Side-chain replacements in a minibinder against sirtuin-5

The target is the mitochondrial NAD-dependent protein deacylase sirtuin-5: MRPLLIAPGRFISQLCCRRKPPASPQSKICLTMARPSSNMADFRKCFANAKHIAIISGAGVSAESGVPTFRGAGGYWRKWQAQDLATPQAFARNPSQVWEFYHYRREVMRSKEPNPGHLAIAQCEARLRDQGRRVVVITQNIDELHRKAGTKNLLEIHGTLFKTRCTSCGTVAENYRSPICPALAGKGAPEPETQDARIPVDKLPRCEEAGCGGLLRPHVVWFGENLDPAILEEVDRELALCDLCLVVGTSSVVYPAAMFAPQVASRGVPVAEFNMETTPATDRFRFHFPGPCGKTLPEALAPHETERTS

The starting design is a helical minibinder of 71 residues: MLSEEEYIKYMAEYFYDLFKYYKDNGYEMYNKLKLDIDNISKEDFLKEYRKAYKETGGGSSTEIIKKFLYD

Structure prediction before any mutation:
């Protein structure tokens, strides 16, 4: 589990001060609902009426495309797991090793493709946009597979493998080069017996801003780092405005869904989980659909018969 | 629509149930919790949650929950 991070400001302003009447009976009913439903027809009614859908996307969506997480049983890169290498301390101590790890992760993505879950989300966004309806994806994933599937409204709360940040000047830049720098060519092999490349710091990826030349780091959120406050403000705005929320490829009891989804549910808005768990972890959300997201999302997000014929 | 106090109560009860779930299912995060969820009533947890909510100025769930965790 990633560490909890500080987020900015107030998030449910309409709950604090907007109306004099007491909370509506519908809101109270939604907050106290019994066990989550797995009834797709009932979900599909909510979907057909939704004008603003927020989708919280977790590691399970990426895992269905074969993306390694380097966490859990068997999730190793050499002798290490993500929590050992994805830290500012590991980067300070051995930037060559950390860059070998991220170089490997970048190169692995050359063979990975969006799955039907990614595609269903992206196609739904495009279709609903033509109807004046909004879809936003809030993802912990750093692999850009949502982007590759065509998703446009995307909040990457942990950053991306394919951006760099200069440790000297702070410039953030896209980078899709393979290899990211010449010294990393052929490096990053994952086998436990692989020796560190021990690349000199001046040969690791360097900033190309005129007059800078500083060491680049992956533009990702490491363990112990705060999320970008500007991104969190956007997340809070989307969650305050949505009228349907999906939690896909993760459990609602795991970060980030555990921190985001209850804010939506507290407004009486349906929250629907789509994950591999056979039973829901909480009774507070309206729907739970067990199974691979690549099987459940195409049905859940397909055009509804009541949509306009465009 | 919930009042501020109704919202605070909803969120506190949600996290109380979540922490019991973490304990019952052996989630590693529970080991970082500063309190023992079995030794505090839901009502007393609400008091602590409201205090944390006030200290953060109505902050995010992440900010509030951080008050309950060891570093």

The site centers on a target loop containing Ser252 and Val253 and the helical stretch from Ala258 to Ser266, with Arg284 alongside. The binder's first helix covers most of it. Binder Tyr7, Tyr10 and Met11 lie against the region from target Pro262 to Ser266, while binder Leu18, Tyr21 and Tyr22 gather around target Val253. Between these groups, binder Tyr14 hydrogen-bonds to the target backbone and binder Asp17 forms a salt bridge with target Arg284. Binder Phe15 meets target Met259, as does Ser61 from the binder's fourth helix.

All structures and effects described here come from computation, not from experiment. Each mutant makes one replacement in the baseline, the best design so far, and is compared with it.

E4W, in the binder's first helix, sends computed binding sharply down. Glu4 has no stable contact with the target, yet with tryptophan there the binder can no longer be placed reliably. Glutamate near the start of a helix often stabilizes it, so the cost may lie in the binder's own fold. The starting design remains the baseline.

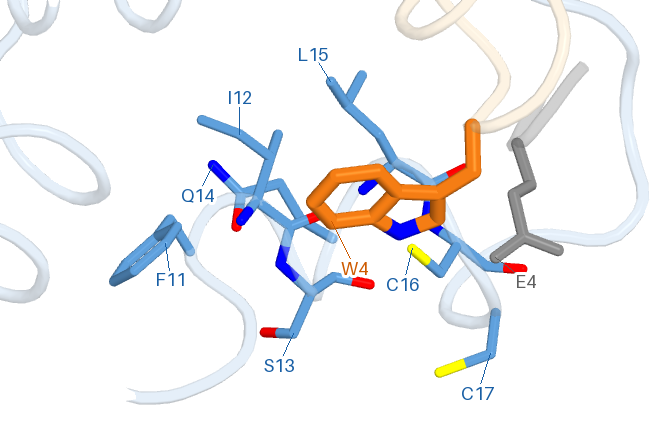
E4W is overlaid near target Phe11 to Cys17, with the old side chain in gray, the new one in orange and target residues in blue. In every panel, a dashed line is a polar contact in that particular model; the discussion ignores those that don't recur across predictions.

M29I, in the second helix, is predicted to bind more tightly. Neither methionine nor isoleucine makes a lasting contact with the target, although the binder settles into a different position. The contacts at this residue do not explain the gain. M29I is carried forward in the new baseline.

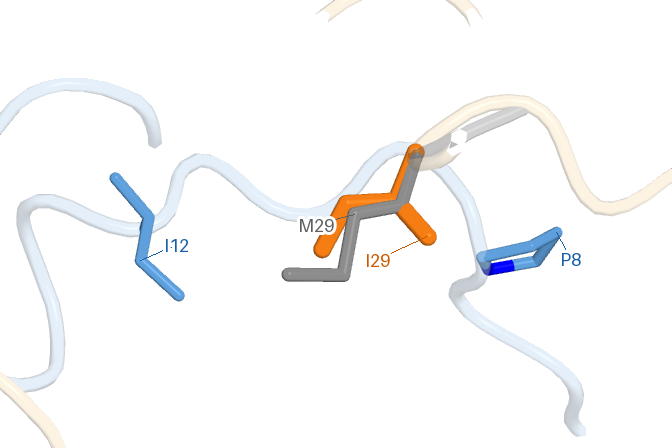
M29I is shown with the two binders superimposed, near target Pro8 and Ile12.

With T62V, in the fourth helix, computed binding goes up. Thr62 only grazes target Ile12 and Met259, whereas valine nestles against target Leu232, Met259 and Phe260. The binder moves, and its Tyr21 gives up a contact with target Ala281. Valine has nearly the shape of threonine, with a methyl in place of the hydroxyl, which probably suits this nonpolar patch better. T62V joins M29I in the baseline.

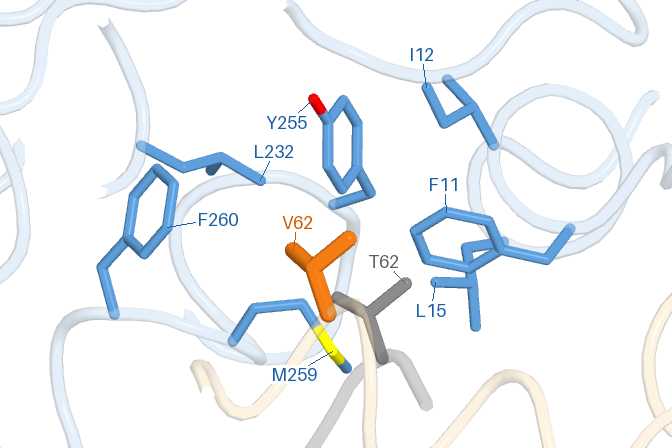
T62V is shown among target residues including Ile12, Leu232, Met259 and Phe260.

I65L, one turn along the same helix, is strongly disfavored by the calculation. Both side chains rest against target Met259, but with leucine the binder shifts and its Val62 loses contact with target Leu232. Isoleucine branches closer to the backbone than leucine does, and that shape may help seat the helix. Even an exchange between isomers can be costly, and Ile65 stays.

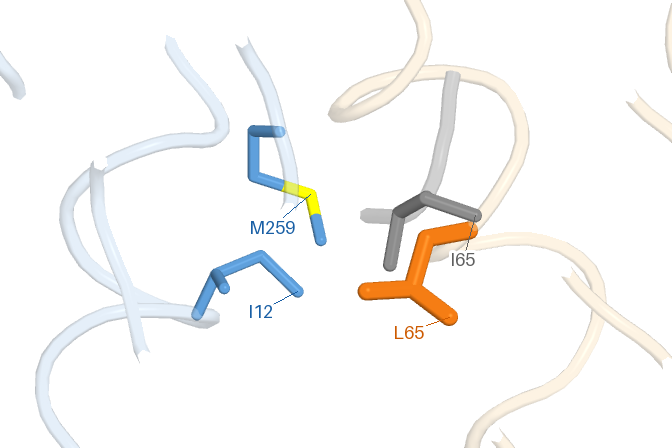
I65L appears beside target Ile12 and Met259.

S61Q, also in the fourth helix, leaves computed binding about where it was. Ser61 touches target Met259 and hydrogen-bonds both to its backbone and to target Gln263. Glutamine lies against both residues without those bonds. Its larger contact surface may make up for the lost polar interactions, but there is no clear gain and the baseline keeps serine.

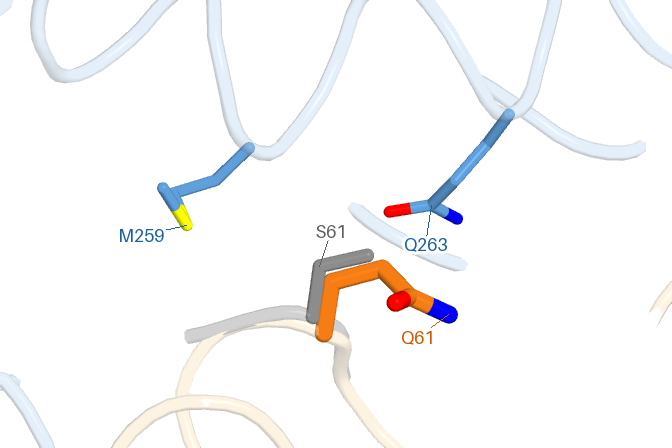
S61Q is drawn with target Met259 and Gln263.

M11Q, in the first helix, is predicted to bind far more weakly. Met11 sits against target Pro262 and Gln263, while the glutamine mutant yields no dependable arrangement of the complex. The two side chains are similar in length, which suggests that a polar amide is a poor substitute for flexible, nonpolar methionine here. Met11 is retained.

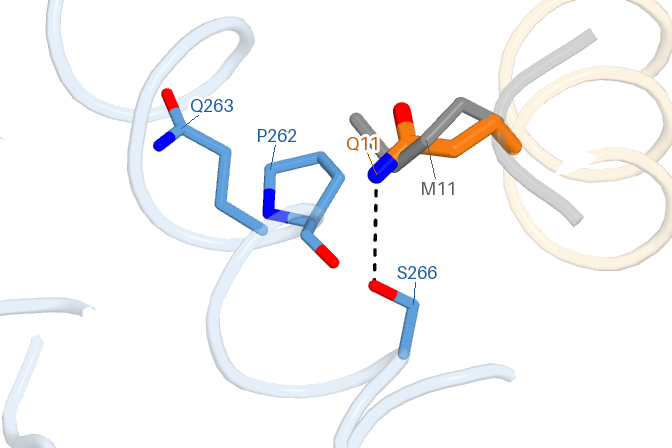
M11Q is shown next to target Pro262, Gln263 and Ser266.

For Y27D, in the loop after the first helix, computed binding drops steeply. Tyr27 leans on target Cys17, and aspartate holds no consistent contact. The binder repositions, bringing its Ile29 against target Ile6 and its Lys66 against target Leu4, but these new contacts do not compensate. A short, charged group probably cannot supply the reach and surface of the ring, so tyrosine stays.

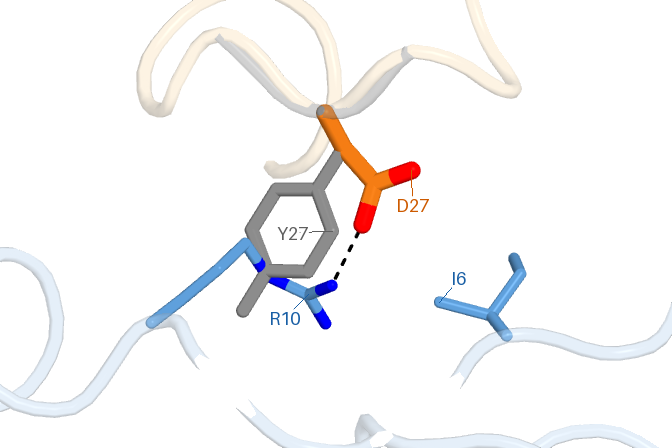
Y27D is shown with the two binders superimposed, near target Ile6 and Arg10.

D71F, at the binder's C-terminus, is neither favored nor disfavored to any clear degree. Asp71 makes a backbone hydrogen bond with target Arg10, whereas phenylalanine lies against target Pro8 and Phe11. This may be an even trade, or the chain end may be too mobile for either interaction to count for much. The baseline is unchanged.

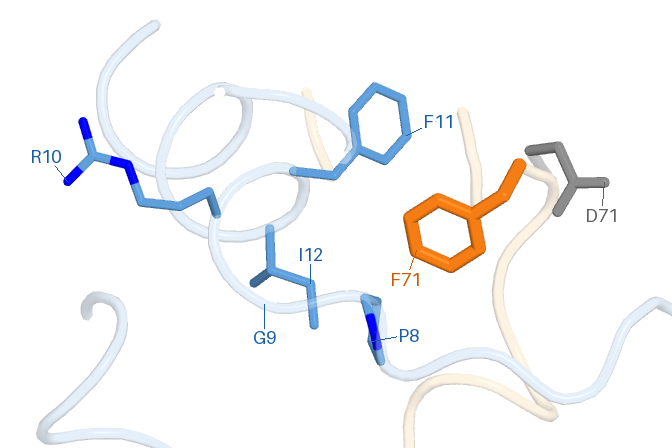
D71F appears alongside the target segment from Pro8 to Ile12.

E13K reverses a charge on the first helix, and the calculation disfavors it heavily. Glu13 makes only glancing contact with target Arg284, and with lysine the binder's placement becomes uncertain. A plausible reason is electrostatic: a negative group can complement the arginine without a close salt bridge, while a positive one would repel it. Glu13 is kept.

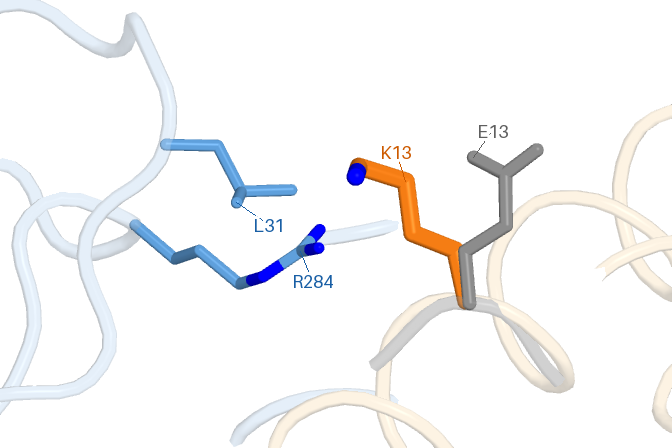
E13K is overlaid on the baseline complex near target Leu31 and Arg284.

Y14W, in the middle of the first helix, raises computed binding. Tyr14 hydrogen-bonds to the backbone of target Ser252 and Ala258 and contacts target Pro262 and Arg284. As the binder adjusts, tryptophan gives up the bond to Ser252, keeps the other interactions and also reaches target Thr282 and Phe285. The broader indole seems to fill this space better while still offering a hydrogen-bond donor. The baseline now carries Y14W, M29I and T62V.

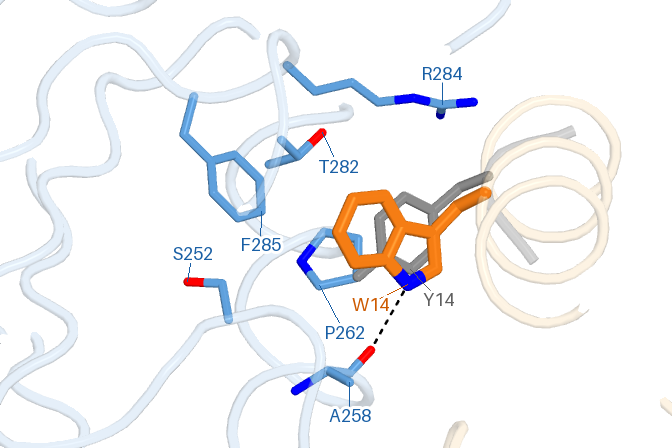
Y14W is shown among target Ser252, Ala258, Pro262, Thr282, Arg284 and Phe285.

Y21D, farther along the first helix, is predicted to bind much more weakly. In the current baseline, Tyr21 touches target Pro22, Ser27 and Val253. Aspartate keeps none of these, and the binder moves, adding a contact between its Trp14 and target Ala258. The likely cost is the loss of a broad ring over a largely nonpolar surface that offers little to a carboxylate. Tyr21 remains.

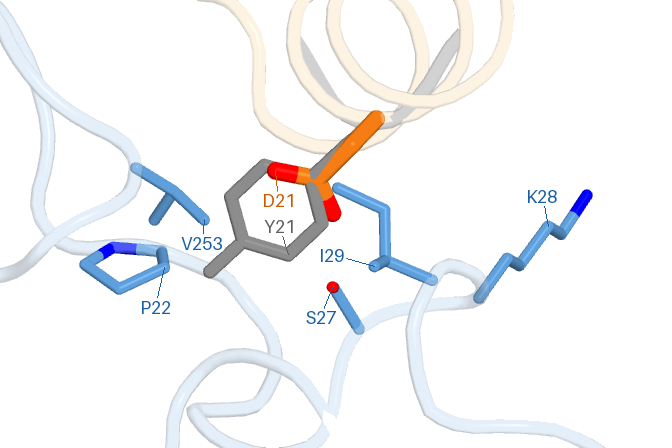
Y21D is drawn with target residues including Pro22, Ser27 and Val253.

With K42D, in the third helix, computed binding falls a long way. Lys42 has no persistent partner on the target, yet the mutant cannot be positioned with any certainty. Direct contacts offer no explanation, though reversing the charge might disturb interactions within the binder. The replacement is dropped.

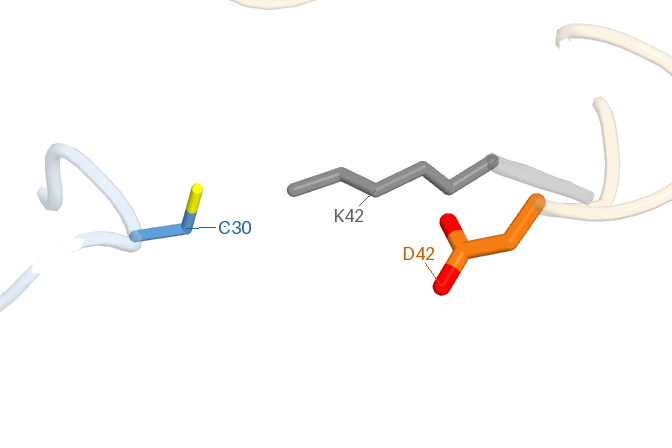
K42D is overlaid on the baseline complex, with target Cys30 drawn.

M11Y, in the first helix, is disfavored by a wide margin in the calculation. Tyrosine preserves methionine's contacts with target Pro262 and Gln263 and adds hydrogen bonds to the backbone of target Met259 and Gln263. Binder Trp14 also gains a contact with target Ala258. However, binder Tyr7 parts from target Ser266, and binder Ser61 loses its packing against Met259 and its hydrogen bond to Gln263. The rigid ring may crowd its neighbors. Together with M11Q, this suggests that the position needs a side chain both nonpolar and slender, and methionine stays.

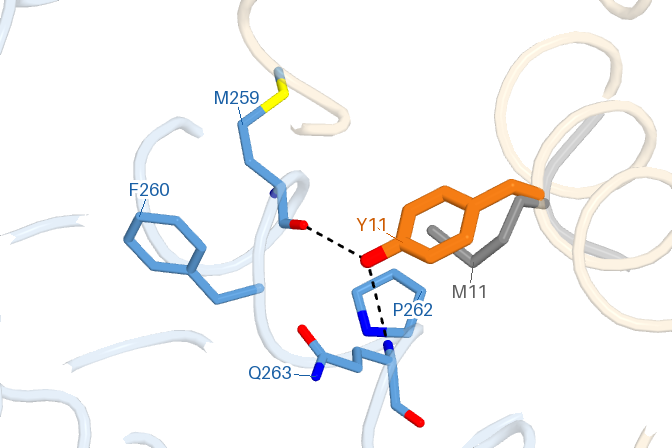
M11Y appears with target Met259, Phe260, Pro262 and Gln263.

I29Q, in the second helix, is predicted to bind about as tightly as the baseline. Binder Ile29 by now brushes target Cys17, while glutamine lightly touches target Leu5 and Val254. The binder shifts, and its Tyr21 loses target Ser27. Since a polar, unbranched residue does about as well, the earlier gain from M29I is hard to attribute to hydrophobicity or branching. The baseline keeps isoleucine.

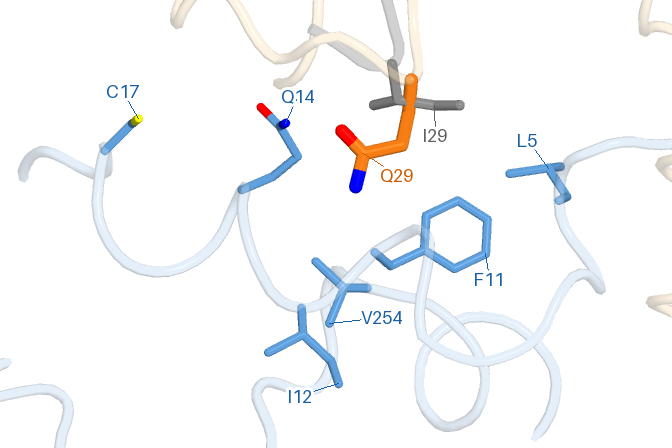
I29Q is shown with target residues including Leu5, Cys17 and Val254.

V62W, in the fourth helix, lowers computed binding. Val62 fits against target Met259 and Phe260, whereas tryptophan leaves that patch for target Pro8. The binder moves as well, separating its Tyr21 from target Ser27. With threonine and tryptophan both ranking below valine, the patch appears to suit a side chain that is nonpolar and also compact. Val62 is retained.

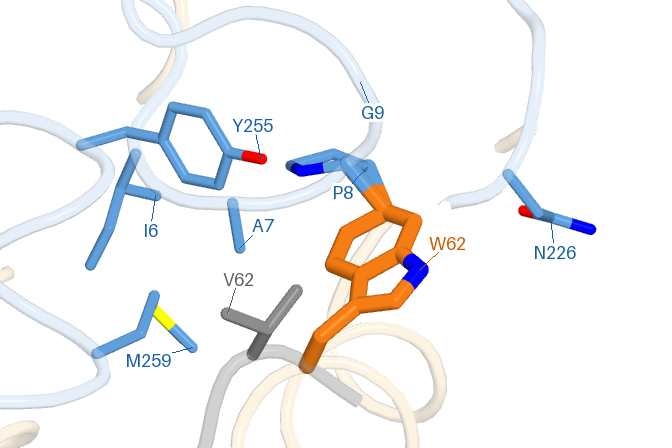
V62W is drawn among target residues including Pro8, Asn226, Tyr255 and Met259.

For Y10E, in the first helix, predicted binding is far weaker. Tyr10 spreads across target Pro262, Ala265 and Ser266. Glutamate merely skims target Ser266 and Arg284 in a shifted complex. Bringing a negative charge near the arginine apparently cannot repay the loss of a ring lying against the target helix. Tyr10 stays.

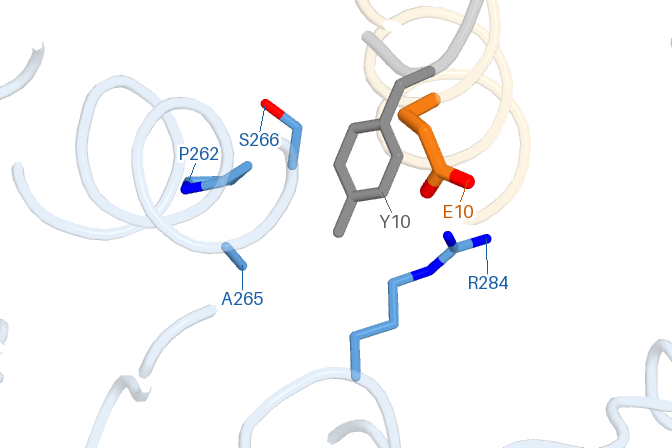
Y10E appears beside target Pro262, Ala265, Ser266 and Arg284.

E63S, in the fourth helix, makes little difference to computed binding. Glutamate and serine each have only marginal contact with target Leu232, although the binder's position changes. Neither length nor charge seems to matter much at this edge of the interface, and the replacement is not carried forward.

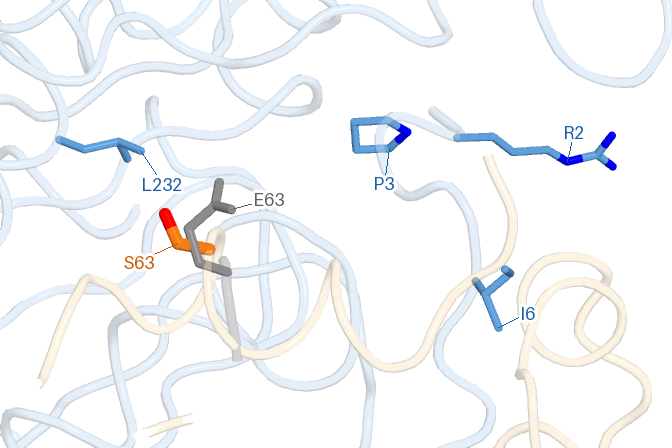
E63S is shown with target Arg2, Pro3, Ile6 and Leu232.

The best design overall combines Y14W, M29I and T62V. Its interface is modelled with confidence, and it is predicted to bind far more tightly than the starting design.

Its sequence is: MLSEEEYIKYMAEWFYDLFKYYKDNGYEIYNKLKLDIDNISKEDFLKEYRKAYKETGGGSSVEIIKKFLYD

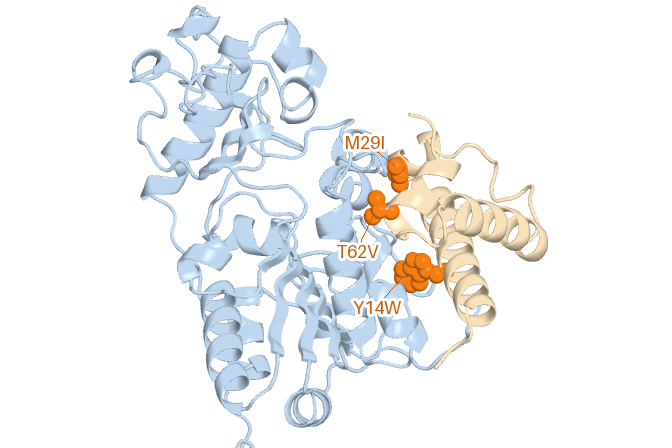
The whole final complex is shown with the target in pale blue, the binder in pale orange and the side chains of binder Trp14, Ile29 and Val62 as orange spheres.

Against this target, the predictions favor a binder whose first helix presents a broad aromatic and nonpolar face. Tryptophan suits position 14, where it hydrogen-bonds to the backbone of target Ala258 and spans target Pro262, Thr282, Arg284 and Phe285. Slender, nonpolar methionine suits position 11. Tyrosine is much preferred to the acidic residues tried at positions 10 and 21 and at loop position 27. Near target Arg284, binder Glu13 is favored over lysine. Binder Asp17 keeps its salt bridge to that arginine, and binder Phe15, Leu18 and Tyr22 cover target Met259 and Val253, although no mutant tests these positions.

On the fourth helix, the predictions favor compact, beta-branched nonpolar side chains against target Met259, with valine at 62 and isoleucine at 65. Binder positions 29, 61, 63 and 71 each tolerate a quite different residue. The changes to avoid are trading interface rings for carboxylates, putting a bulky or polar group at 11 or 62, moving the branch at 65 and placing a positive charge at 13. Binder Glu4 and Lys42 are also best kept, since the replacements tried there carry a large predicted cost even though neither residue has a regular contact with the target.